The target is Methyltransferase type 11, perhaps one domain of it.

Target sequence: MTIALDLGCGANPRNHYKADSFMALDQFPVLEIVSDWYLQADLVWEPIPLGDNSVDYVTAFDFIEHIPRVVYVDKQAKYPFIDLMNEIWRVLVPGGFFYSSTPAFPHAAAFQDPTHVNIITPDTWGEYFDDKKRWASVYGFKGAFHIQSMGYLNQHLQCEMRKVSV
Starting antibody Fv, VH and VL: VH: QVQLVESGGVVVQPGGSLRLSCAASGFTVDYSTSHWVRQAPGKGLEWVSLINDESDQIHYSDSVKGRFTISRDNSKNSLYLQMNSLRTEDTALYYCAKASRKKENRKQSAAWGQGTLVTVSS VL: QSVLTQPPSASGTPGQRVTISCSGSSANGRIYNANWYQHLPGTAPKLLIYSNKWRPSGVPDRFSGSKSGTSASLAISGLQSEDEADYYCAAKVGFSGAVFGGGTKLTVL

The predicted pose of the binder on its target:
Amino acid sequence: MTIALDLGCGANPRNHYKADSFMALDQFPVLEIVSDWYLQADLVWEPIPLGDNSVDYVTAFDFIEHIPRVVYVDKQAKYPFIDLMNEIWRVLVPGGFFYSSTPAFPHAAAFQDPTHVNIITPDTWGEYFDDKKRWASVYGFKGAFHIQSMGYLNQHLQCEMRKVSV
Amino acid sequence: QVQLVESGGVVVQPGGSLRLSCAASGFTVDYSTSHWVRQAPGKGLEWVSLINDESDQIHYSDSVKGRFTISRDNSKNSLYLQMNSLRTEDTALYYCAKASRKKENRKQSAAWGQGTLVTVSS
Amino acid sequence: QSVLTQPPSASGTPGQRVTISCSGSSANGRIYNANWYQHLPGTAPKLLIYSNKWRPSGVPDRFSGSKSGTSASLAISGLQSEDEADYYCAAKVGFSGAVFGGGTKLTVL
């Protein structure tokens, strides 16, 4: 039985991997009769409300660009994007996949929405959160991902990454 | 305004089958989930099953898995529960319930029906 | 049976604050997006709290909810005689399907 989590799902959750069990997460409260598949969390401030090594897949469609790289609270820096990537790595099973589709540099779609606060480039994935250079480790990233594939579609950078051991 | 009306609850023998219906009206929504919840005499509420608008999220409680089938007919705005291999412990008041939201303004609503009584007895 | 444990009963006097707990009891025991219901016999259940702490329109703010990893809580402040009812939590626990707790009968003395 495979389990997936779709982050920042809005009104249109996506079971991209067609997993056997599917959950979706967004910051907005969703009224359900019984909350079987929806998780509410603000991932700028809160962890993913799941245990370690609990899902086979994590997906993010039009979500990552809204996660700030840095915020200051009482003169101390917090790194929500780094924190989120740590949480994604934590909740994935070993060998599980993270797939993202994000408006990305150099396309205008990355910049023009006034709520976009996180500009993504291919090297964001390929050199910062990867399993070789891991430059994000300097800023507190504790995981590693092997890049399975990456490329542009409709001004969006598509990236599939596999959770690997550090 | 929004209404859910269950029907089909009757007395039935153990091992029998029964189909419950739930007619919905007054909902204008982009996304919804529909549920069956039951309450056996003297017991608490028990969630039974759910189905979403696209019918690609269908879930059952372990107590009914393999015996009950939830379905919907969007043209009639109706929800169904096909109950097979009925047991005496399936005796309960069966509620349908629906949660819904509009995409553009995030308006959300939930409604329950009044329930339909299923009695499984020899 | 149920993986959500509630006390079977609770009581208070008018004006008091009463808290009803709901705990996951399976492996990991994590609770996700707890809902709270008020249920009067002969009527449909009434949703009081969804997504752990949010109130639907029409529910007074004297009803409040909170959650930790394995536990959820409903608090009723300014207790009134019409609050006498059964109260149920409902949530997903672990990766099992959604469940209701066993219910708590609240008596207003």

Every structure and outcome here is computed, by comparing modelled interfaces, and none is measured; residues are numbered sequentially along each chain.

Start in the VL framework, where Tyr50 lies against the target's Pro29, Val30 and Leu31. What happens if the first candidate makes the edit Tyr50Glu?

Result: predicted affinity falls sharply, and the working design stays as it was. The model no longer places Glu50 with confidence. A likely reason is that a negative charge replaces an aromatic ring on a nonpolar stretch of target.

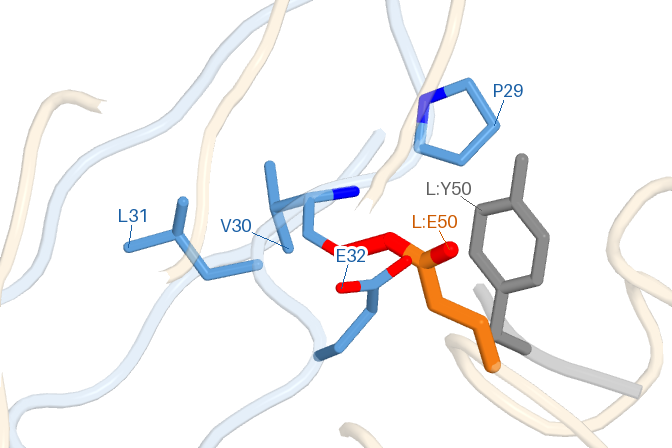
VL Tyr50Glu beside target Pro29, Val30, Leu31 and Glu32, with the old side chain gray, the new one orange and the target blue. Here and below, any dashes link polar atoms that lie close in one sampled model; the text goes by what most predictions agree on, which may be fewer bonds.

Now CDR-L1. VL Asn33 packs on target Ser35, Leu39 and Gln40, and its side chain hydrogen-bonds to the backbone of Tyr38 and Gln40. Asp is almost the same size, so can Asn33Asp stand in?

Result: the edit is predicted to be strongly deleterious and is dropped. The placement of Asp33 becomes uncertain. Since size hardly changes, the new negative charge is the probable culprit.

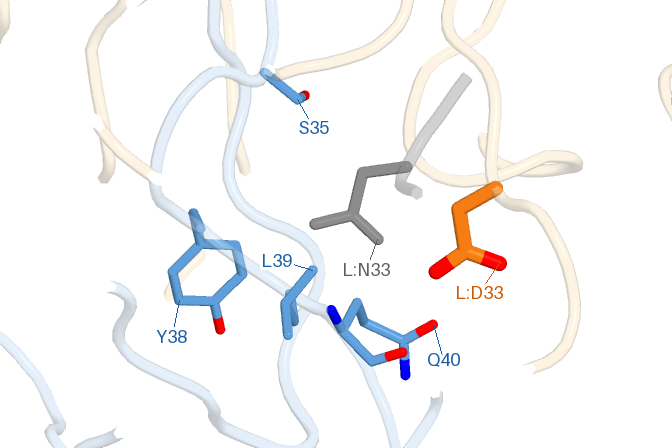
VL Asn33Asp, laid onto the earlier pose, near target Ser35, Tyr38, Leu39 and Gln40.

Two residues along, the side chain of VL Asn35 hydrogen-bonds to the backbone of target Glu32 and Ile33. Does Asn35Asp fare any differently?

Result: no, predicted affinity again drops by a large margin, and the edit is not kept. No reliable contacts can be read for Asp35. Its negative charge, close to the target's own Glu32, probably works against it.

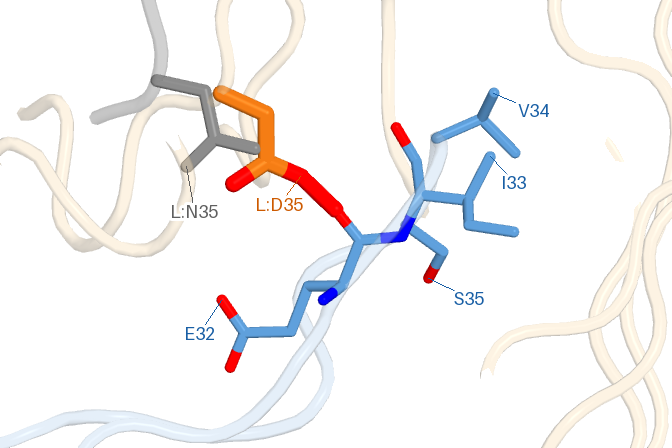
VL Asn35Asp near target Glu32, Ile33, Val34 and Ser35.

In CDR-L2, VL Trp54 packs on target Pro29. Would a smaller nonpolar side chain do, as in Trp54Leu?

Result: this candidate is predicted to be deleterious, and the working design is unchanged. Leu54 holds no steady contact with the target, the pose shifts, and VL Tyr50 loses its packing on Pro29. Leu is smaller and has no aromatic ring, which may leave too little surface to cover the proline.

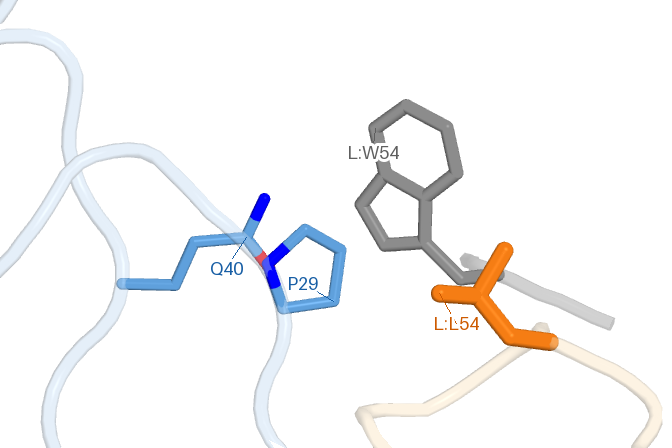
VL Trp54Leu near target Pro29 and Gln40.

Nearby, VL Ser51 packs on Pro29, and its side chain hydrogen-bonds to the backbone of target Val30. What does one extra methyl group do in Ser51Thr?

Result: predicted affinity rises, and Thr51 joins the working design. The hydrogen bond and the Pro29 contact remain, and Thr51 also packs on target Gln40. The added methyl plausibly supplies that contact while the hydroxyl is retained.

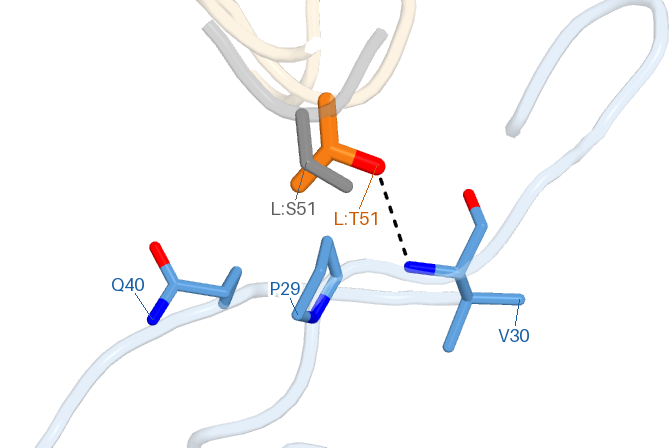
VL Ser51Thr near target Pro29, Val30 and Gln40.

Next come four edits at once: VH Arg101Val, VL Asn33Tyr, VL Trp54Tyr and VL Ala98Gly. Arg101 sits only marginally near the target, around Gly10, Ala11, Val30 and Trp37. Asn33 bonds to the backbone of Tyr38 and Gln40 and packs on Tyr38, Trp54 covers Pro29, and Ala98 packs on Val34 and Asp36. Do the changes add up to a gain?

Result: together they are predicted to be deleterious, so none is carried forward. Tyr33 now bonds to the backbone of Val30 and Glu32 and packs on Ser35 and Tyr38. Tyr54 still covers Pro29, but Gly98 keeps only a hydrogen bond from its own backbone to Asp36, and Thr51 loses Gln40. The blame cannot be divided among the four.

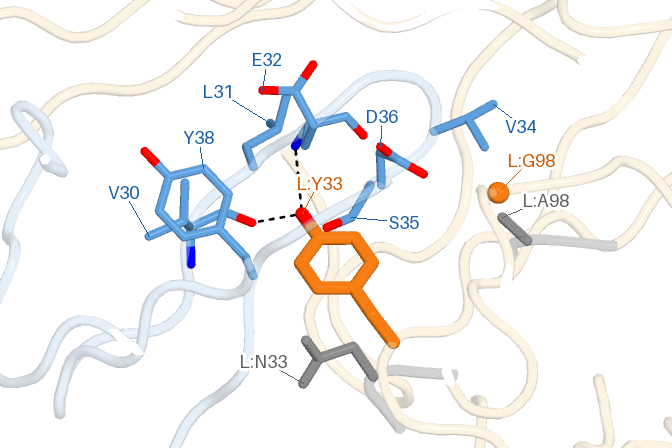
VL Asn33Tyr and Ala98Gly near target residues including Val30, Glu32, Asp36 and Tyr38.

Turn to CDR-H2, where VH Gln57 packs on target Phe22. Does an aromatic ring with a hydroxyl, Gln57Tyr, improve on it?

Result: the edit is predicted to be neutral, and the working design keeps Gln57. Tyr57 holds Phe22, packs on Trp37 and hydrogen-bonds to Asp36, and several neighbors gain contacts too. Why these additions bring no benefit, the contacts do not show.

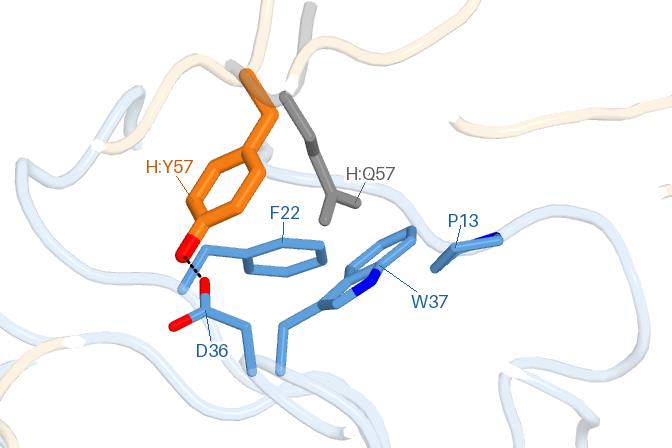
VH Gln57Tyr near target Pro13, Phe22, Asp36 and Trp37.

Back to VH Arg101 in CDR-H3, still only loosely placed near Gly10, Ala11, Val30 and Trp37. Is Arg101Tyr, tested alone, a better use of the position?

Result: predicted affinity falls, and Arg101 stays. Yet Tyr101 packs on Ala11, while VH Thr33 and Asn52 both gain packing on Trp37. The contacts do not explain the loss; the missing positive charge may matter.

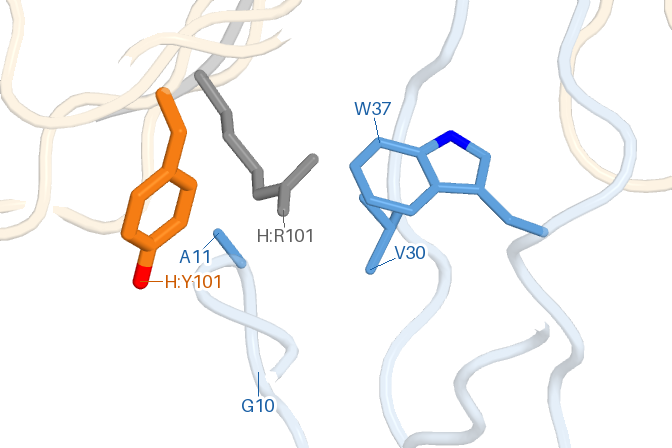
VH Arg101Tyr near target Gly10, Ala11, Val30 and Trp37.

VH His59, in CDR-H2, makes only slight contact with target Asp36. Would a flexible nonpolar side chain, His59Met, find more to hold?

Result: it does find a partner, packing on Trp37, but the candidate is predicted to be worse and is set aside. Met cannot offer the polar character of His beside an acidic residue, which may outweigh the new packing.

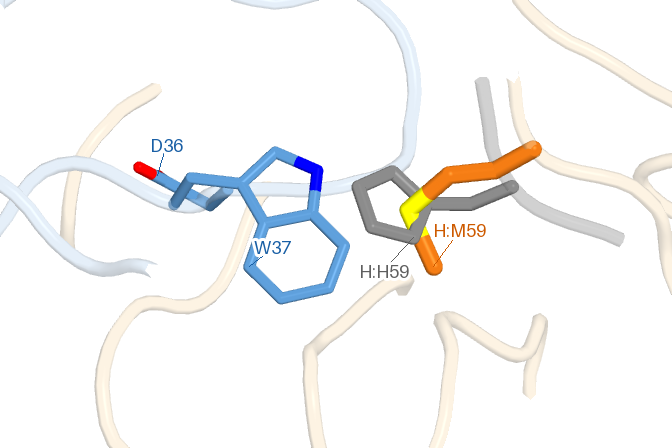
VH His59Met near target Asp36 and Trp37.

Another set of four: VH Thr33Trp, VH Gln57His, VL Trp54Tyr and VL Phe95Leu. Thr33 hydrogen-bonds to and packs on Glu32, Gln57 packs on Phe22, and Trp54 packs on Pro29. Phe95 packs on Met23, Leu50 and Ser54. What is the net effect?

Result: predicted affinity rises, and all four edits enter the working design. Trp33 packs on both Glu32 and Trp37, His57 keeps Phe22 and Tyr54 keeps Pro29, while Leu95 makes only weak contact. Elsewhere, the Arg101 side chain now bonds to the backbone of Leu31, and VL Pro56 packs on Leu31. The broad ring of Trp33 may help, but no single edit has earned the credit.

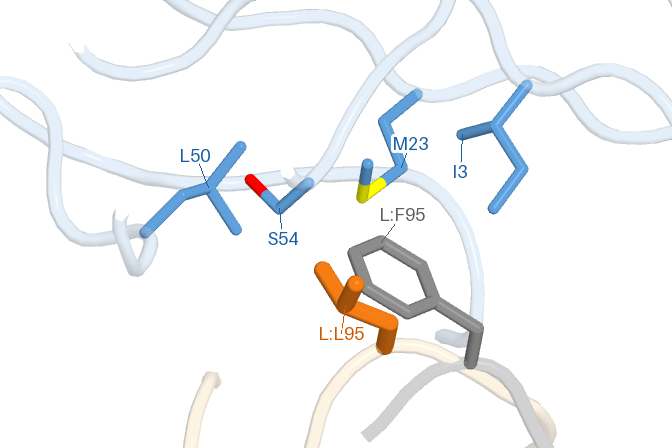
VL Phe95Leu near target Ile3, Met23, Leu50 and Ser54.

Can the center of the interface be rebuilt? The edits are VH Gln108Tyr, VL Thr51Ser, VL Lys92Arg and VL Ala98Leu. Gln108 bonds to the backbone of Pro29 and Leu31 and packs on Val30 and Leu31. Thr51 bonds to the Val30 backbone and packs on Pro29 and Gln40. Lys92 packs on Met23 and Asp36 and bonds to the Asp36 backbone, and Ala98 packs on Val34 and Asp36.

Result: the combination is predicted to be severely deleterious, and the working design stands. None of the four new side chains is placed with confidence. Added bulk at Ala98 or Gln108 may be to blame, but the set cannot separate them.

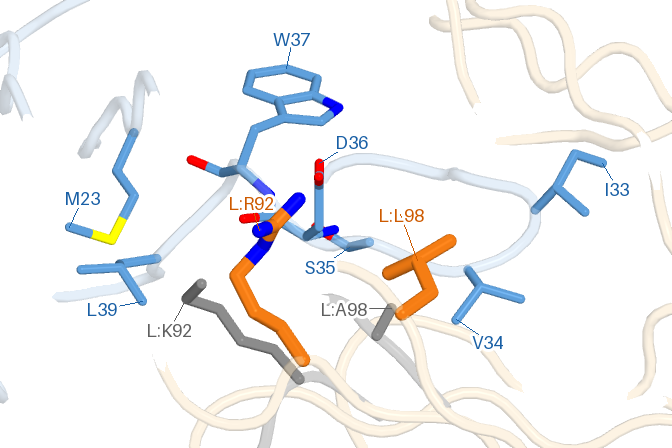
VL Lys92Arg and Ala98Leu, laid onto the earlier pose, near target residues including Met23, Val34 and Asp36.

VL Ala34, in CDR-L1, has no steady contact with the target at all. Can Ala34Val matter there?

Result: it is predicted to be beneficial, and Val34 is carried forward. The new side chain still has no steady target contact. VH His35 gains packing on the target's own Val34, while VL Pro56 loses Leu31. The effect is presumably indirect, perhaps through better nonpolar filling within the antibody.

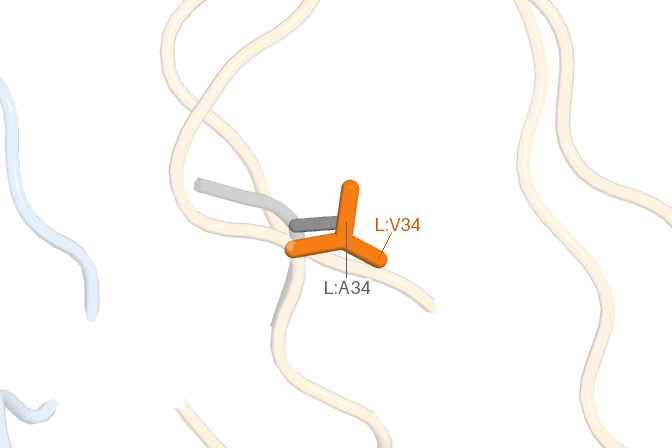
VL Ala34Val, with no target residue close enough to be drawn.

Now consider VH Tyr31Arg, VH Ala110Ser, VL Tyr32Gln and VL Asn35Leu together. Tyr31 packs on Ala11, and Ala110 only grazes Leu31 and Ile33. VL Tyr32 packs on Leu39 and Pro49 and bonds to the Pro49 backbone, while Asn35 bonds to the backbone of Glu32 and Ile33. Can the interface absorb all four?

Result: a steep predicted loss, and no edit is kept. The new side chains have no dependable placement. Leu35 cannot form the hydrogen bonds of Asn35, a plausible contributor, though the four were never separated.

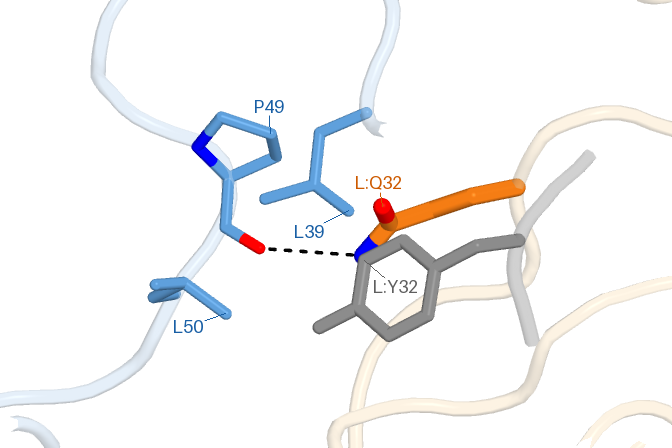
VL Tyr32Gln near target Leu39, Pro49 and Leu50.

What about VH Ala97Val, Arg101Tyr and Ser109Glu with VL Tyr32Leu? Ala97 packs on Ile33, Arg101 bonds to the Leu31 backbone, Ser109 sits at the edge of Leu31, and Tyr32 has the contacts just described.

Result: predicted affinity collapses, and the working design is untouched. Again the model gives no trustworthy placement for the edited residues. Ser109Glu brings a negative charge close to nonpolar Leu31, one possible cause among several.

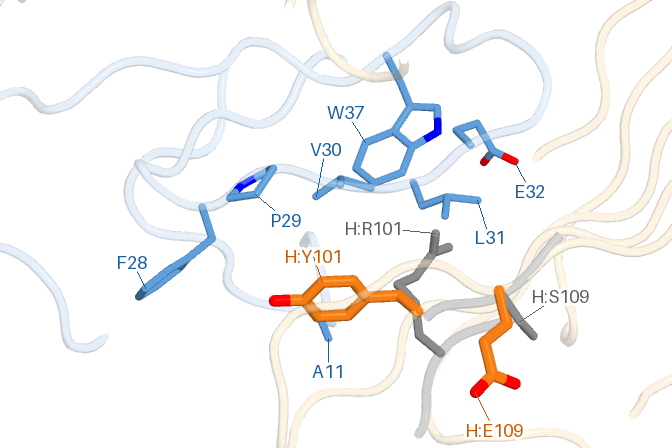
VH Arg101Tyr and Ser109Glu, laid onto the earlier pose, near target residues including Ala11, Leu31, Glu32 and Trp37.

VH His35, in CDR-H1, hydrogen-bonds to Glu32 and packs on Glu32, Ile33 and Val34. Tyr is also aromatic and polar, so is His35Tyr a fair exchange?

Result: it is predicted to be strongly deleterious, and His35 remains. Tyr35 keeps the bond to Glu32 and adds one to the Val34 backbone. But VH Ala99 loses Ile33, Arg101 loses its bond to Leu31, and VL Ala90 loses Val34. The larger side chain probably disturbs its neighbors.

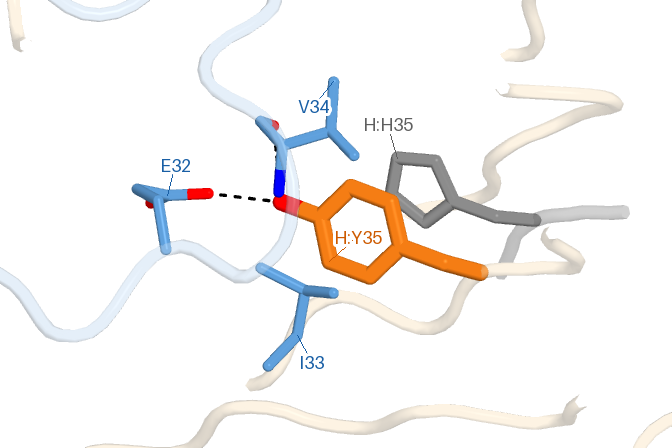
VH His35Tyr near target Glu32, Ile33 and Val34.

VL Tyr32 returns, this time alone. It packs on Leu39 and Pro49 and bonds to the Pro49 backbone. Is nonpolar bulk enough, as in Tyr32Ile?

Result: predicted affinity drops, and Tyr32 is retained. Ile32 still packs on Leu39 but loses both the packing on Pro49 and the hydrogen bond. Ile has neither ring nor hydroxyl, which fits the loss.

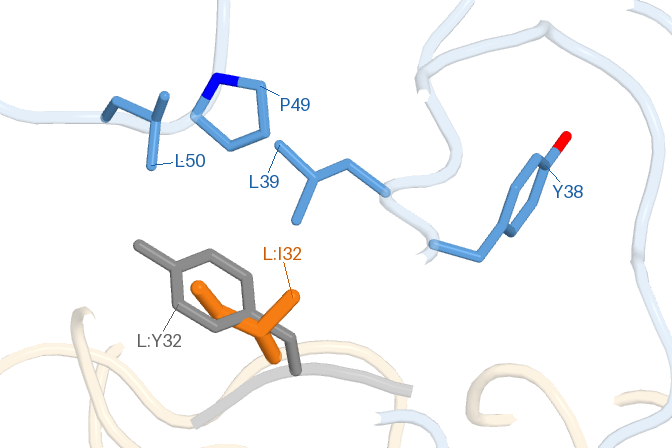
VL Tyr32Ile near target Tyr38, Leu39, Pro49 and Leu50.

Finally, take VH Tyr31Lys with VL Asn33Ser, Asn52Arg and Tyr54Phe. Tyr31 packs on Ala11. Asn33 bonds to Ser35 and to the Tyr38 backbone, and packs on both residues. Asn52 only skims Gln40, while Tyr54 packs on Pro29 and bonds to Gln40. Does this set improve matters?

Result: it is predicted to be far worse, and nothing is carried forward. Confidence in the placement of all four is lost. Phe54 lacks the hydroxyl of Tyr54, and Ser33 is shorter than Asn33; either could contribute, but neither is isolated.

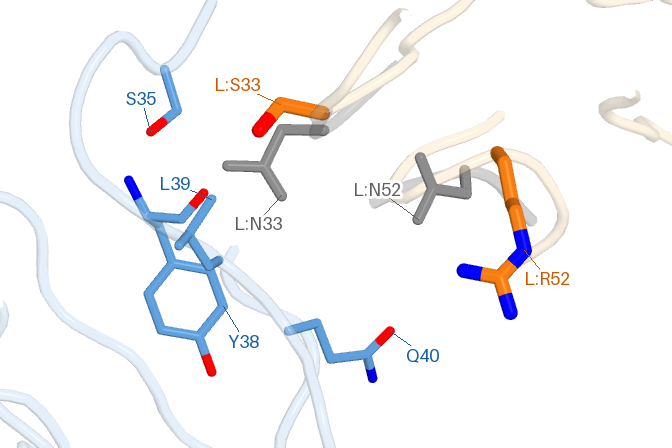
VL Asn33Ser and Asn52Arg, laid onto the earlier pose, near target Ser35, Tyr38, Leu39 and Gln40.

The overall best is therefore the working design with VH Thr33Trp and Gln57His, and VL Ala34Val, Ser51Thr, Trp54Tyr and Phe95Leu. Its predicted affinity is far above that of the start.

Final design, VH and VL: VH: QVQLVESGGVVVQPGGSLRLSCAASGFTVDYSWSHWVRQAPGKGLEWVSLINDESDHIHYSDSVKGRFTISRDNSKNSLYLQMNSLRTEDTALYYCAKASRKKENRKQSAAWGQGTLVTVSS VL: QSVLTQPPSASGTPGQRVTISCSGSSANGRIYNVNWYQHLPGTAPKLLIYTNKYRPSGVPDRFSGSKSGTSASLAISGLQSEDEADYYCAAKVGLSGAVFGGGTKLTVL

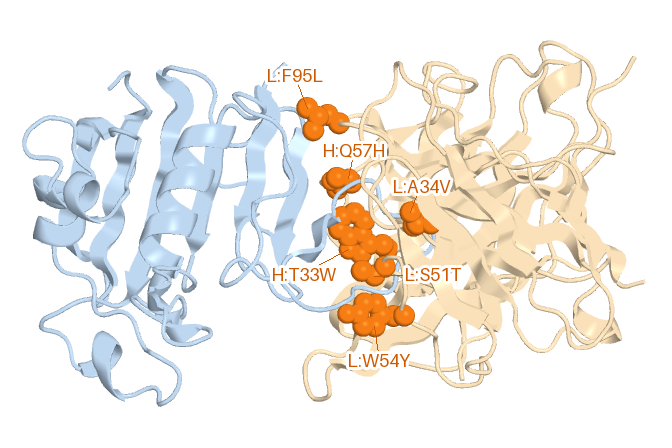
The whole final complex, with the target pale blue, the binder pale orange and the side chains that differ from the start as orange spheres.

What does this target want from a binder? The predictions favor a light chain that covers the nonpolar stretch Pro29 to Leu31 and also bonds to the target's backbone. VL Tyr50 should stay aromatic and uncharged. VL 54 favors an aromatic residue over Leu; Tyr is accepted within a successful set, though its own effect is unknown. Thr suits VL 51, keeping a hydroxyl and adding a methyl.

VL Asn33 and Asn35 call for a neutral, polar side chain that can hydrogen-bond, and Asp is to be avoided at both. VL Tyr32 needs more than nonpolar bulk. VL 34 gains from Val without touching the target.

On the heavy chain, keep His35, His59 and Arg101: Tyr is unfavorable at 35 and 101, as is Met at 59. Position 57 is more tolerant, with Tyr neutral and His accepted in a set. Trp33 is promising but was never tested alone. Changes to VH Gln108, VL Lys92 and VL Ala98 appear only in losing sets, so caution there is sensible, not proven. Above all, new contacts alone do not guarantee a better prediction.